# Refining a minibinder against a ribonuclease P protein

The binder covers a surface where strands and helices meet, and where exposed hydrophobic side chains lie among lysines and arginine. This surface belongs to the protein component of ribonuclease P, a tRNA-processing enzyme, from the Parcubacteria group.

Target sequence: MLPKIHRLTKEEDFKRVINKGRSFFIKEFGIKILPTGSAQPTRIGIIVPKKITRTIVRRNRVKRQVRNIFLGLIDNLASGFDLIFFARADFLKLEFVEMNQKISDVLKKMRLLKLL

Starting binder: MSPLMKPLLFEYEVRLVAFENFPSMNARVLAIARSLYRMVKKYRDPGDKKAAKLERDLKTLIERVEAAQ

Predicted starting complex, target first:
């Protein structure tokens, strides 16, 4: 579970990132980011569309997998952003190791990882 | 689907899900849906069934959101 300081939860914050954030996307998922100003911890929101999962259990499992990946990366993640992870249908075809690798690679390309 | 439409399609996907969760975002989803509809209608390949379905879904969405305004 992500620490509370790293959770994006408010509707207005989601809307701001969706409308004004910069996007990077691949076949399996997308990431939108918006700078929040300087020293704030980066907050993470996770969207798994209902239409790409057949059950609430599957949807919650995918959200948990993504949360665990971000939890593992949190110490190396740049601060000062609001970030939304957006799952696409092809994300569900990935094994956990592949999910982790692809998310890490996209974050590197976006220059959001401090040590890599 | 054309590579030129891929970014627009992604922005539509995100806003559609946001609209489902936050109905106050209807203007934003409408703007992107209209843009994507025009591109699909003008540029889709004849016989592309996925694009034809997208075109119909966009028209339906646009009509519904406009009627609710």
């Amino acid at each position: 579970m992500l620490p509370k300081i790293h959770r994006l939860t408010k509707e207005e914050d989601f809307k701001r990132v969706i409308n004004k954030g910069r996007s990077f996307f691949i076949k399996e998922f997308g990431i939108k980011i918006l700078p929040t100003g300087s020293a704030q911890p980066t907050r993470i929101g996770i969207i798994v569309p209902k239409k790409i999962t057949r059950t609430i259990v599957r949807r919650n499992r995918v959200k948990r997998q993504v949360r665990n990946i971000f939890l593992g990366l949190i110490d190396n993640l740049a601060s000062g952003f609001d970030l939304i992870f957006f799952a696409r249908a092809d994300f569900l075809k990935l094994e956990f190791v592949e999910m982790n690798q692809k998310i890490s690679d996209v974050l590197k390309k976006m220059r959001l990882l401090k040590l890599l | 689907m054309s590579p030129l439409m891929k970014p627009l399609l992604f922005e539509y996907e995100v806003r559609l899900v946001a609209f489902e969760n936050f109905p106050s975002m209807n203007a934003r989803v409408l703007a992107i849906a209209r843009s994507l509809y025009r591109m699909v209608k003008k540029y889709r390949d004849p016989g592309d069934k996925k694009a034809a379905k997208l075109e119909r879904d966009l028209k339906t969405l646009i009509e519904r959101v406009e009627a609710a305004q």

All structures and outcomes here are computed from models of the interface, not measured. Each candidate makes replacements in the template, meaning the best binder so far. Residues belong to the binder unless assigned to the target.

## 1. E11G

E11, in the first helix, hydrogen-bonds to target S23 and forms a salt bridge with target K32. Replacing it with glycine is computed to be unfavorable. No reliable binding pose emerges, possibly because glycine removes both interactions and also loosens the helix.

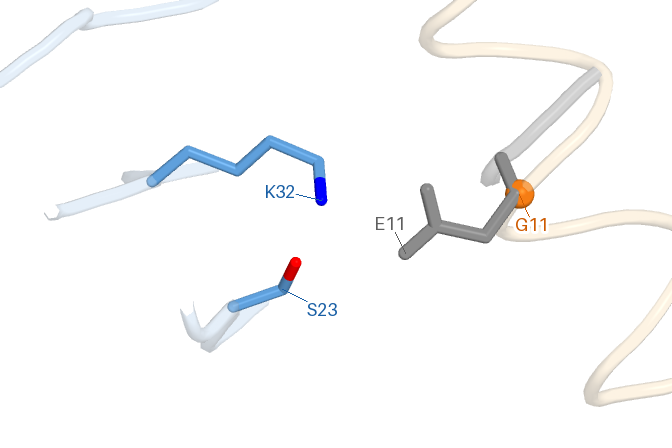
E11G beside target S23 and K32, with the old side chain gray, the new residue orange and the target residues blue. Only one of the repeated predictions is pictured each time, with dashes for its possible hydrogen bonds; the text goes by what most predictions agree on, which may be fewer bonds.

## 2. E11K and V14W

Lysine replaces E11, the partner of target S23 and K32, while tryptophan replaces V14, which rests against target I18, K32 and F86. Predicted affinity is lower, and the binder's placement is uncertain. Charge repulsion from target K32 or crowding by the large ring could be responsible.

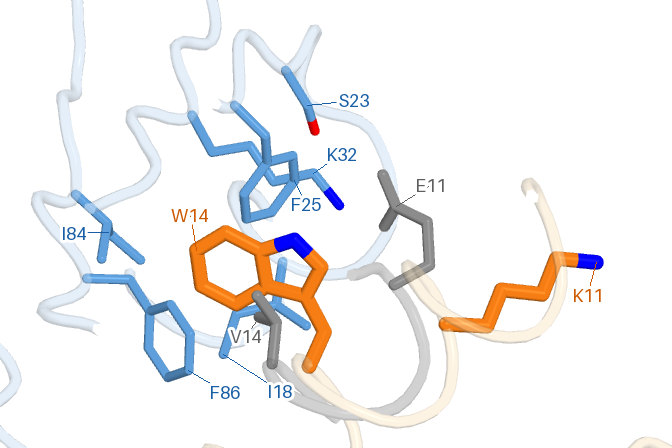
E11K and V14W near target I18, S23, K32 and F86.

## 3. S24Y

S24, in the second helix, hydrogen-bonds to target K15. With tyrosine there, the candidate is expected to be a weaker binder. Its contacts cannot be assigned, but tyrosine probably holds its hydroxyl too far out to reproduce serine's bond.

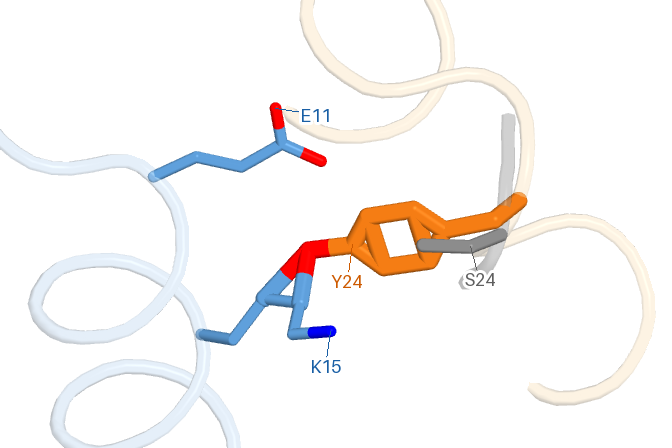
S24Y with target E11 and K15.

## 4. K6I and E13D

K6 lies against target F25, and E13 forms a salt bridge with target R88. Together, the replacements are predicted to impair binding, and no dependable pose results. Aspartate may be too short for the bridge, although the isoleucine could also contribute.

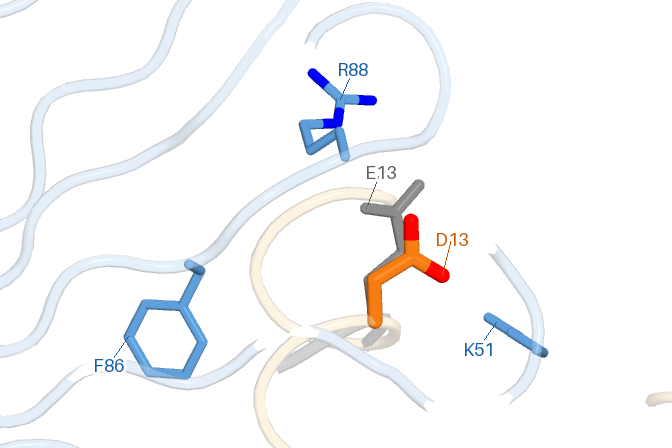
E13D with target K51, F86 and R88.

## 5. E11D and F22V

This candidate shortens E11, which reaches target S23 and K32, and removes the ring of loop residue F22, which touches target E11 and F14. The pair is predicted to be damaging. The model settles on no clear arrangement, perhaps reflecting reduced polar reach, lost aromatic packing or both.

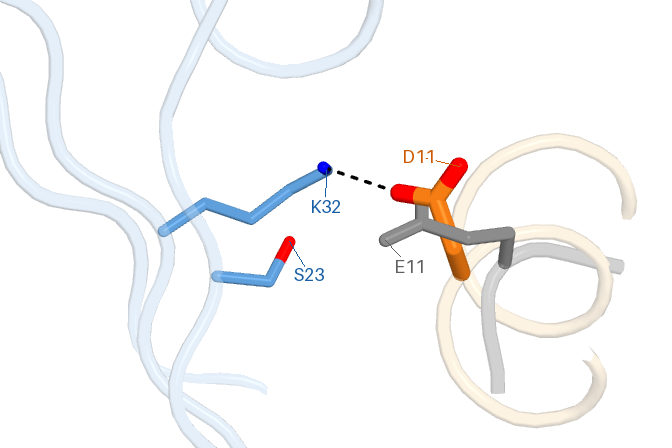
E11D with target S23 and K32.

## 6. M25A

M25 extends from the second helix to target K15 and I18. Trimming it to alanine is predicted to be tolerated, with no clear gain, so the template keeps methionine. A25 makes no lasting contact, and V17 leaves target F86. However, F10, A18 and F22 gain contacts with target F86, I18 and K15, respectively, which may compensate.

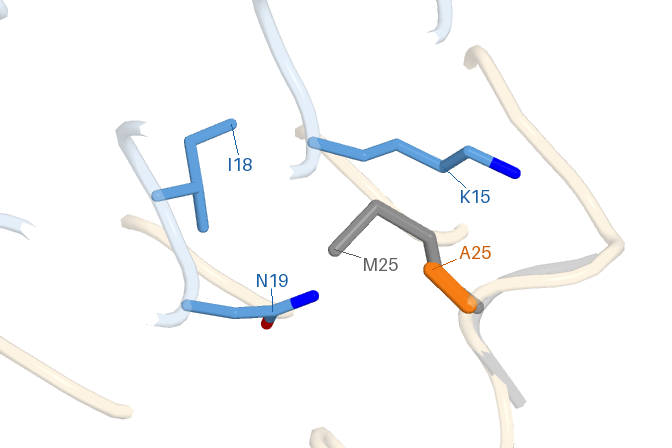
M25A with target K15, I18 and N19.

## 7. E13M and F22Q

E13 pairs with target R88, while F22 leans on target E11 and F14. Methionine and glutamine in their places are computed to be unfavorable, leaving the pose unresolved. One replacement removes a charge and the other a hydrophobic ring, and either loss could matter.

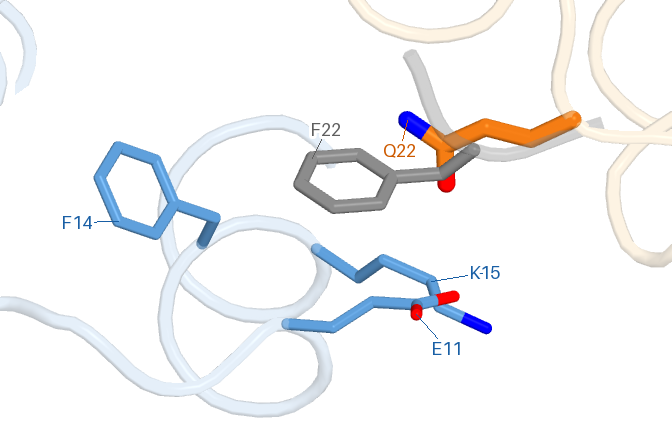
F22Q, laid onto the template's pose, with target E11, F14 and K15.

## 8. K6E and K50E

Two lysines become glutamates: K6, which touches target F25, and K50, a third-helix residue with no persistent target contact. Predicted affinity is higher, and this candidate becomes the template.

E6 still touches target F25 and adds a salt bridge to target R88, while E50 remains without a partner. F10 gains contact with target F86, and F22 with target K15. The bridge is a plausible cause, but both replacements make the binder more negative, which may suit this basic target.

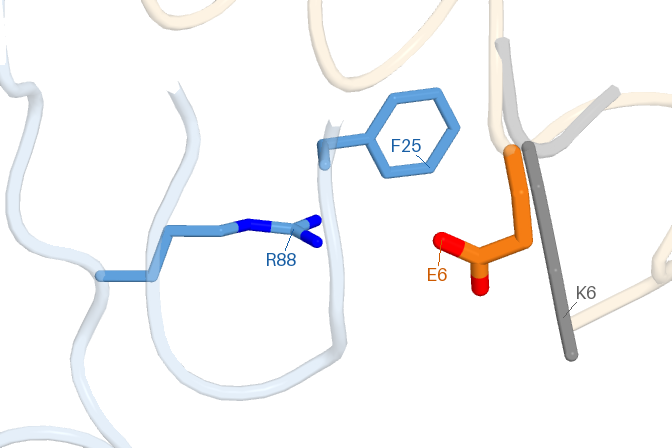
K6E with target F25 and R88.

## 9. F10I and V14E

F10 spreads across target S23, F25, G30, F86 and R88, and V14 meets target I18, K32 and F86. With isoleucine and glutamate substituted, the candidate is expected to be a far weaker binder. It cannot be placed reliably. Losing the broad ring and burying a charge are both likely liabilities.

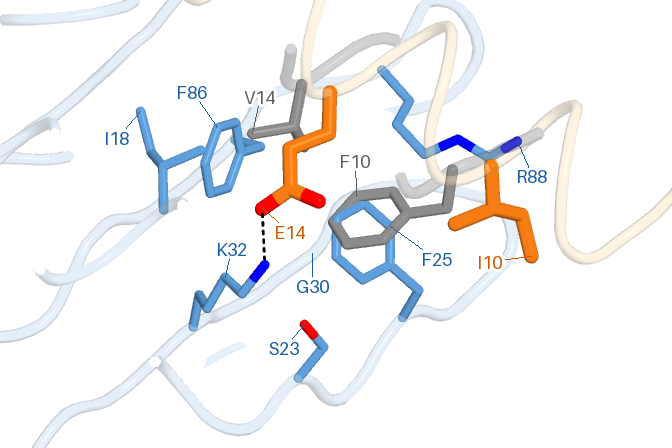
F10I and V14E near target I18, F25, K32, F86 and R88.

## 10. E11Y and R28N

Tyrosine takes the place of E11, next to target S23 and K32, and asparagine that of R28, which rests on target N19. The combination is computed to be strongly unfavorable, with no trustworthy pose. Loss of the glutamate's interactions would fit the earlier E11 variants, though R28N may add to the cost.

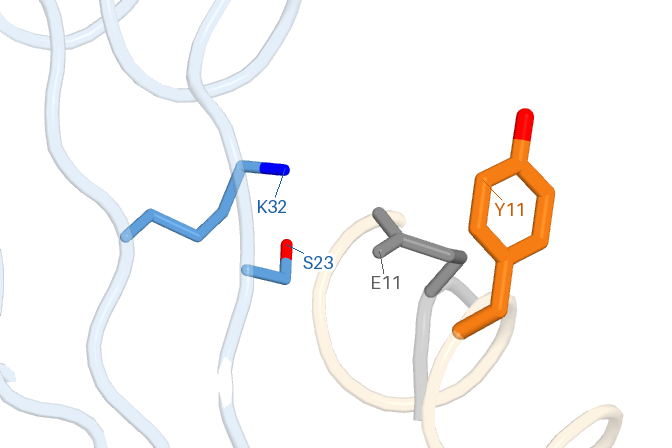
E11Y with target S23 and K32.

## 11. E6H and F10L

E6 touches target F25 and bridges to target R88, while F10 covers the adjoining strands. Changing them to histidine and leucine is predicted to impair binding severely. The bound geometry is uncertain. As with isoleucine, an aliphatic side chain may substitute poorly for F10, but neither replacement is tested alone.

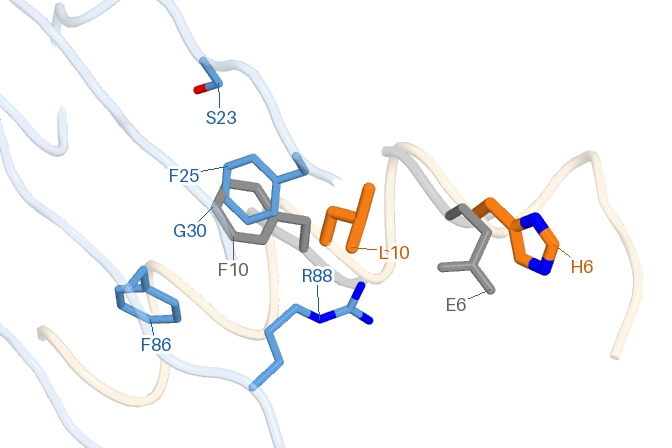
E6H and F10L near target F25, G30, F86 and R88.

## 12. V14E and R15Q

V14 sits against target I18, K32 and F86. R15 hydrogen-bonds to the backbone of target I18 and lies near the positive charge of target K32. After both replacements, predicted affinity is much lower, and no convincing pose appears. The V14E shared with candidate 9 suggests, without proving, that this largely hydrophobic spot resists a carboxylate.

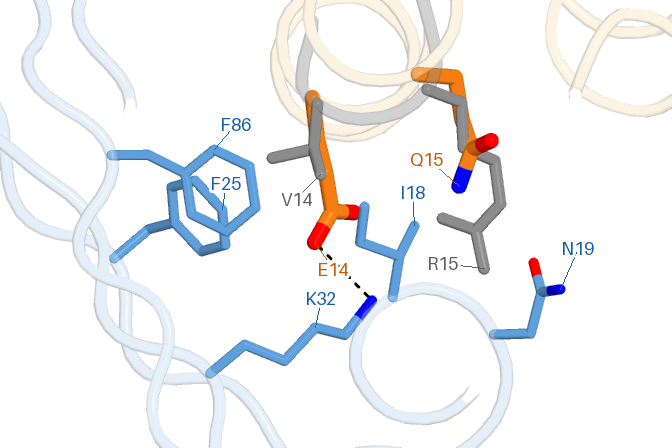
V14E and R15Q near target I18, N19, K32 and F86.

## 13. A18W

A18 only grazes target I18. Enlarging it to tryptophan is predicted to be damaging. W18 does reach target F14, I18 and I47, so the contacts alone do not explain the result. The bulky ring may fit only with strain.

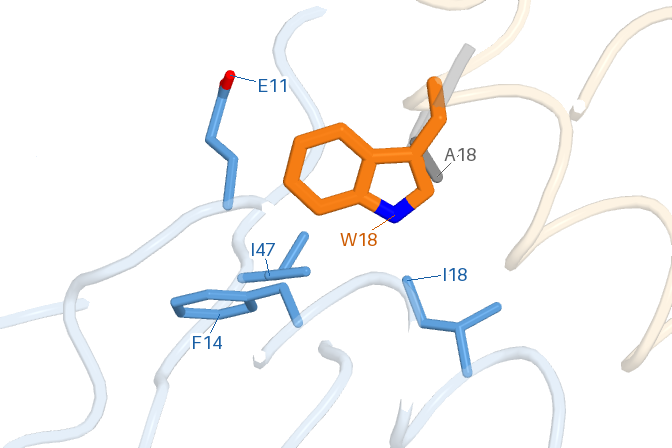
A18W with target E11, F14, I18 and I47.

## 14. V14L and T60R

V14 contacts target I18, K32 and F86, whereas T60, in the third helix, has no regular target partner. Leucine and arginine at these positions are computed to be unfavorable.

L14 keeps valine's neighbors, but other contacts shift. S24 gains a hydrogen bond to target E11, and R15 and M25 gain packing against target I18, while F10 loses target R88 and F22 loses target K15. The larger leucine may displace the binder, although added positive charge could also hurt.

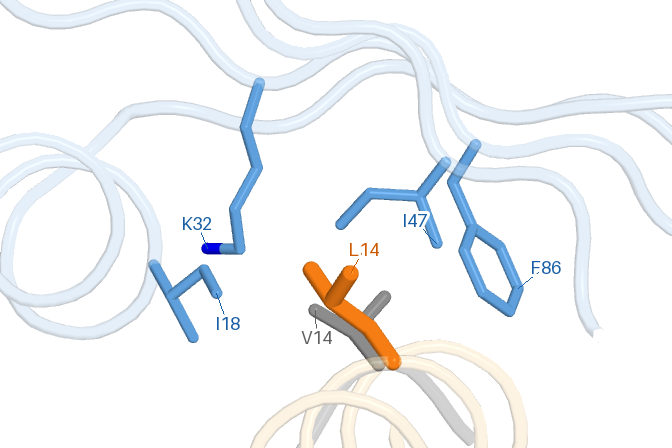
V14L with target I18, K32, I47 and F86.

## 15. R15V

Valine replaces R15, which bonds to the backbone of target I18 and sits close to target K32. This is predicted to improve binding greatly, and the candidate becomes the template.

V15 itself has no sustained target contact. F22 and M25 gain packing against target I18, and R28 hydrogen-bonds to target N19, while E13 and V17 lose contact with target F86. Relief of charge repulsion probably outweighs the lost backbone bond. R15Q also removes that charge in candidate 12, where V14E may mask any benefit.

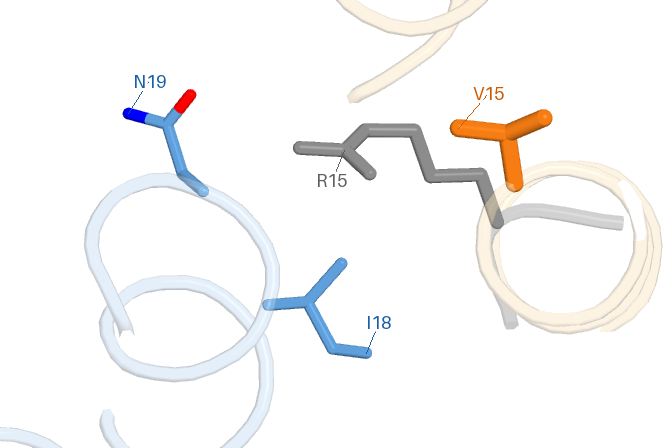
R15V with target I18 and N19.

## 16. P7R and I32V

P7 touches target F25, and I32, in the second helix, makes no stable target contact. Replacing them with arginine and valine is predicted to be advantageous, so both enter the template. R7 still lies against target F25 and V32 gains no partner, leaving the improvement unexplained by contacts. Removing proline might steady the first helix.

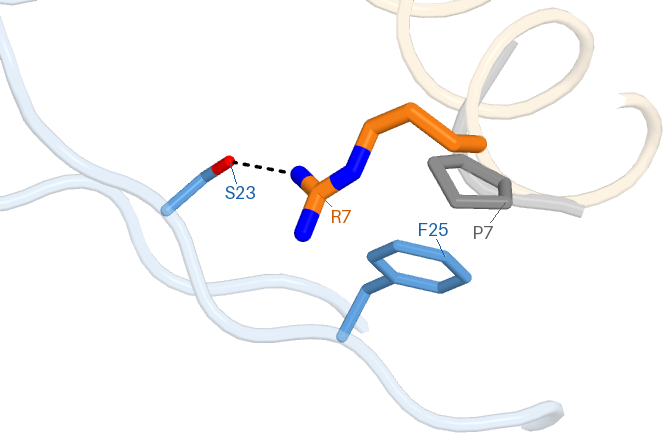
P7R with target S23 and F25.

## 17. R28K

R28 both rests against and hydrogen-bonds to target N19. With lysine there, predicted affinity is essentially unchanged, and the template retains arginine. K28 loses the packing but preserves the hydrogen bond, which may be sufficient here.

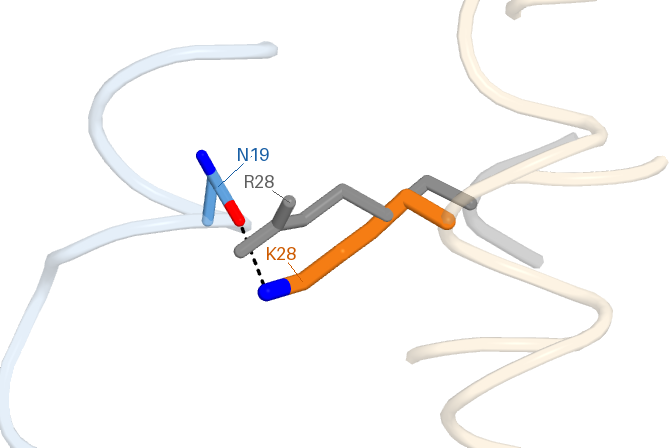
R28K with target N19.

## What the predictions favor

The best design is candidate 16, carrying K6E, P7R, R15V, I32V and K50E. It is expected to be a far stronger binder than the starting design, and its interface is modelled with confidence.

Final binder: MSPLMERLLFEYEVVLVAFENFPSMNARVLAVARSLYRMVKKYRDPGDKEAAKLERDLKTLIERVEAAQ

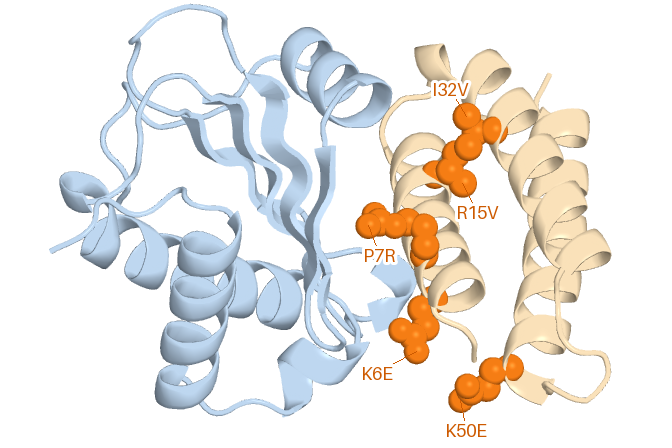
The final complex, with the target pale blue, the binder pale orange and the side chains that differ from the start as orange spheres.

The predictions favor a closely fitted hydrophobic center: aromatic F10 over target F25, G30 and R88, compact V14 against target K32 and F86, and aromatic F22 against target E11, F14, K15 and I18. These preferences are inferred from paired replacements. E6 and R7 extend the packing to target F25, L16 to target K51, and V17 to target I47 and P49. M25 also packs, although alanine is tolerated there.

Around this center, the models favor glutamate at position 13 for target R88, a small hydrogen-bonding residue at 24 for target K15, and arginine or lysine at 28 for target N19. The final model shows neither the E6 salt bridge nor the original E11 contacts, yet every candidate replacing E11 fares worse, so keeping it is prudent.

The predictions discourage bulk at binder positions 14, 18 and 24, a carboxylate at 14, and positive charge close to target K32. Against this basic surface, they prefer a neutral valine at position 15, even at the price of a hydrogen bond.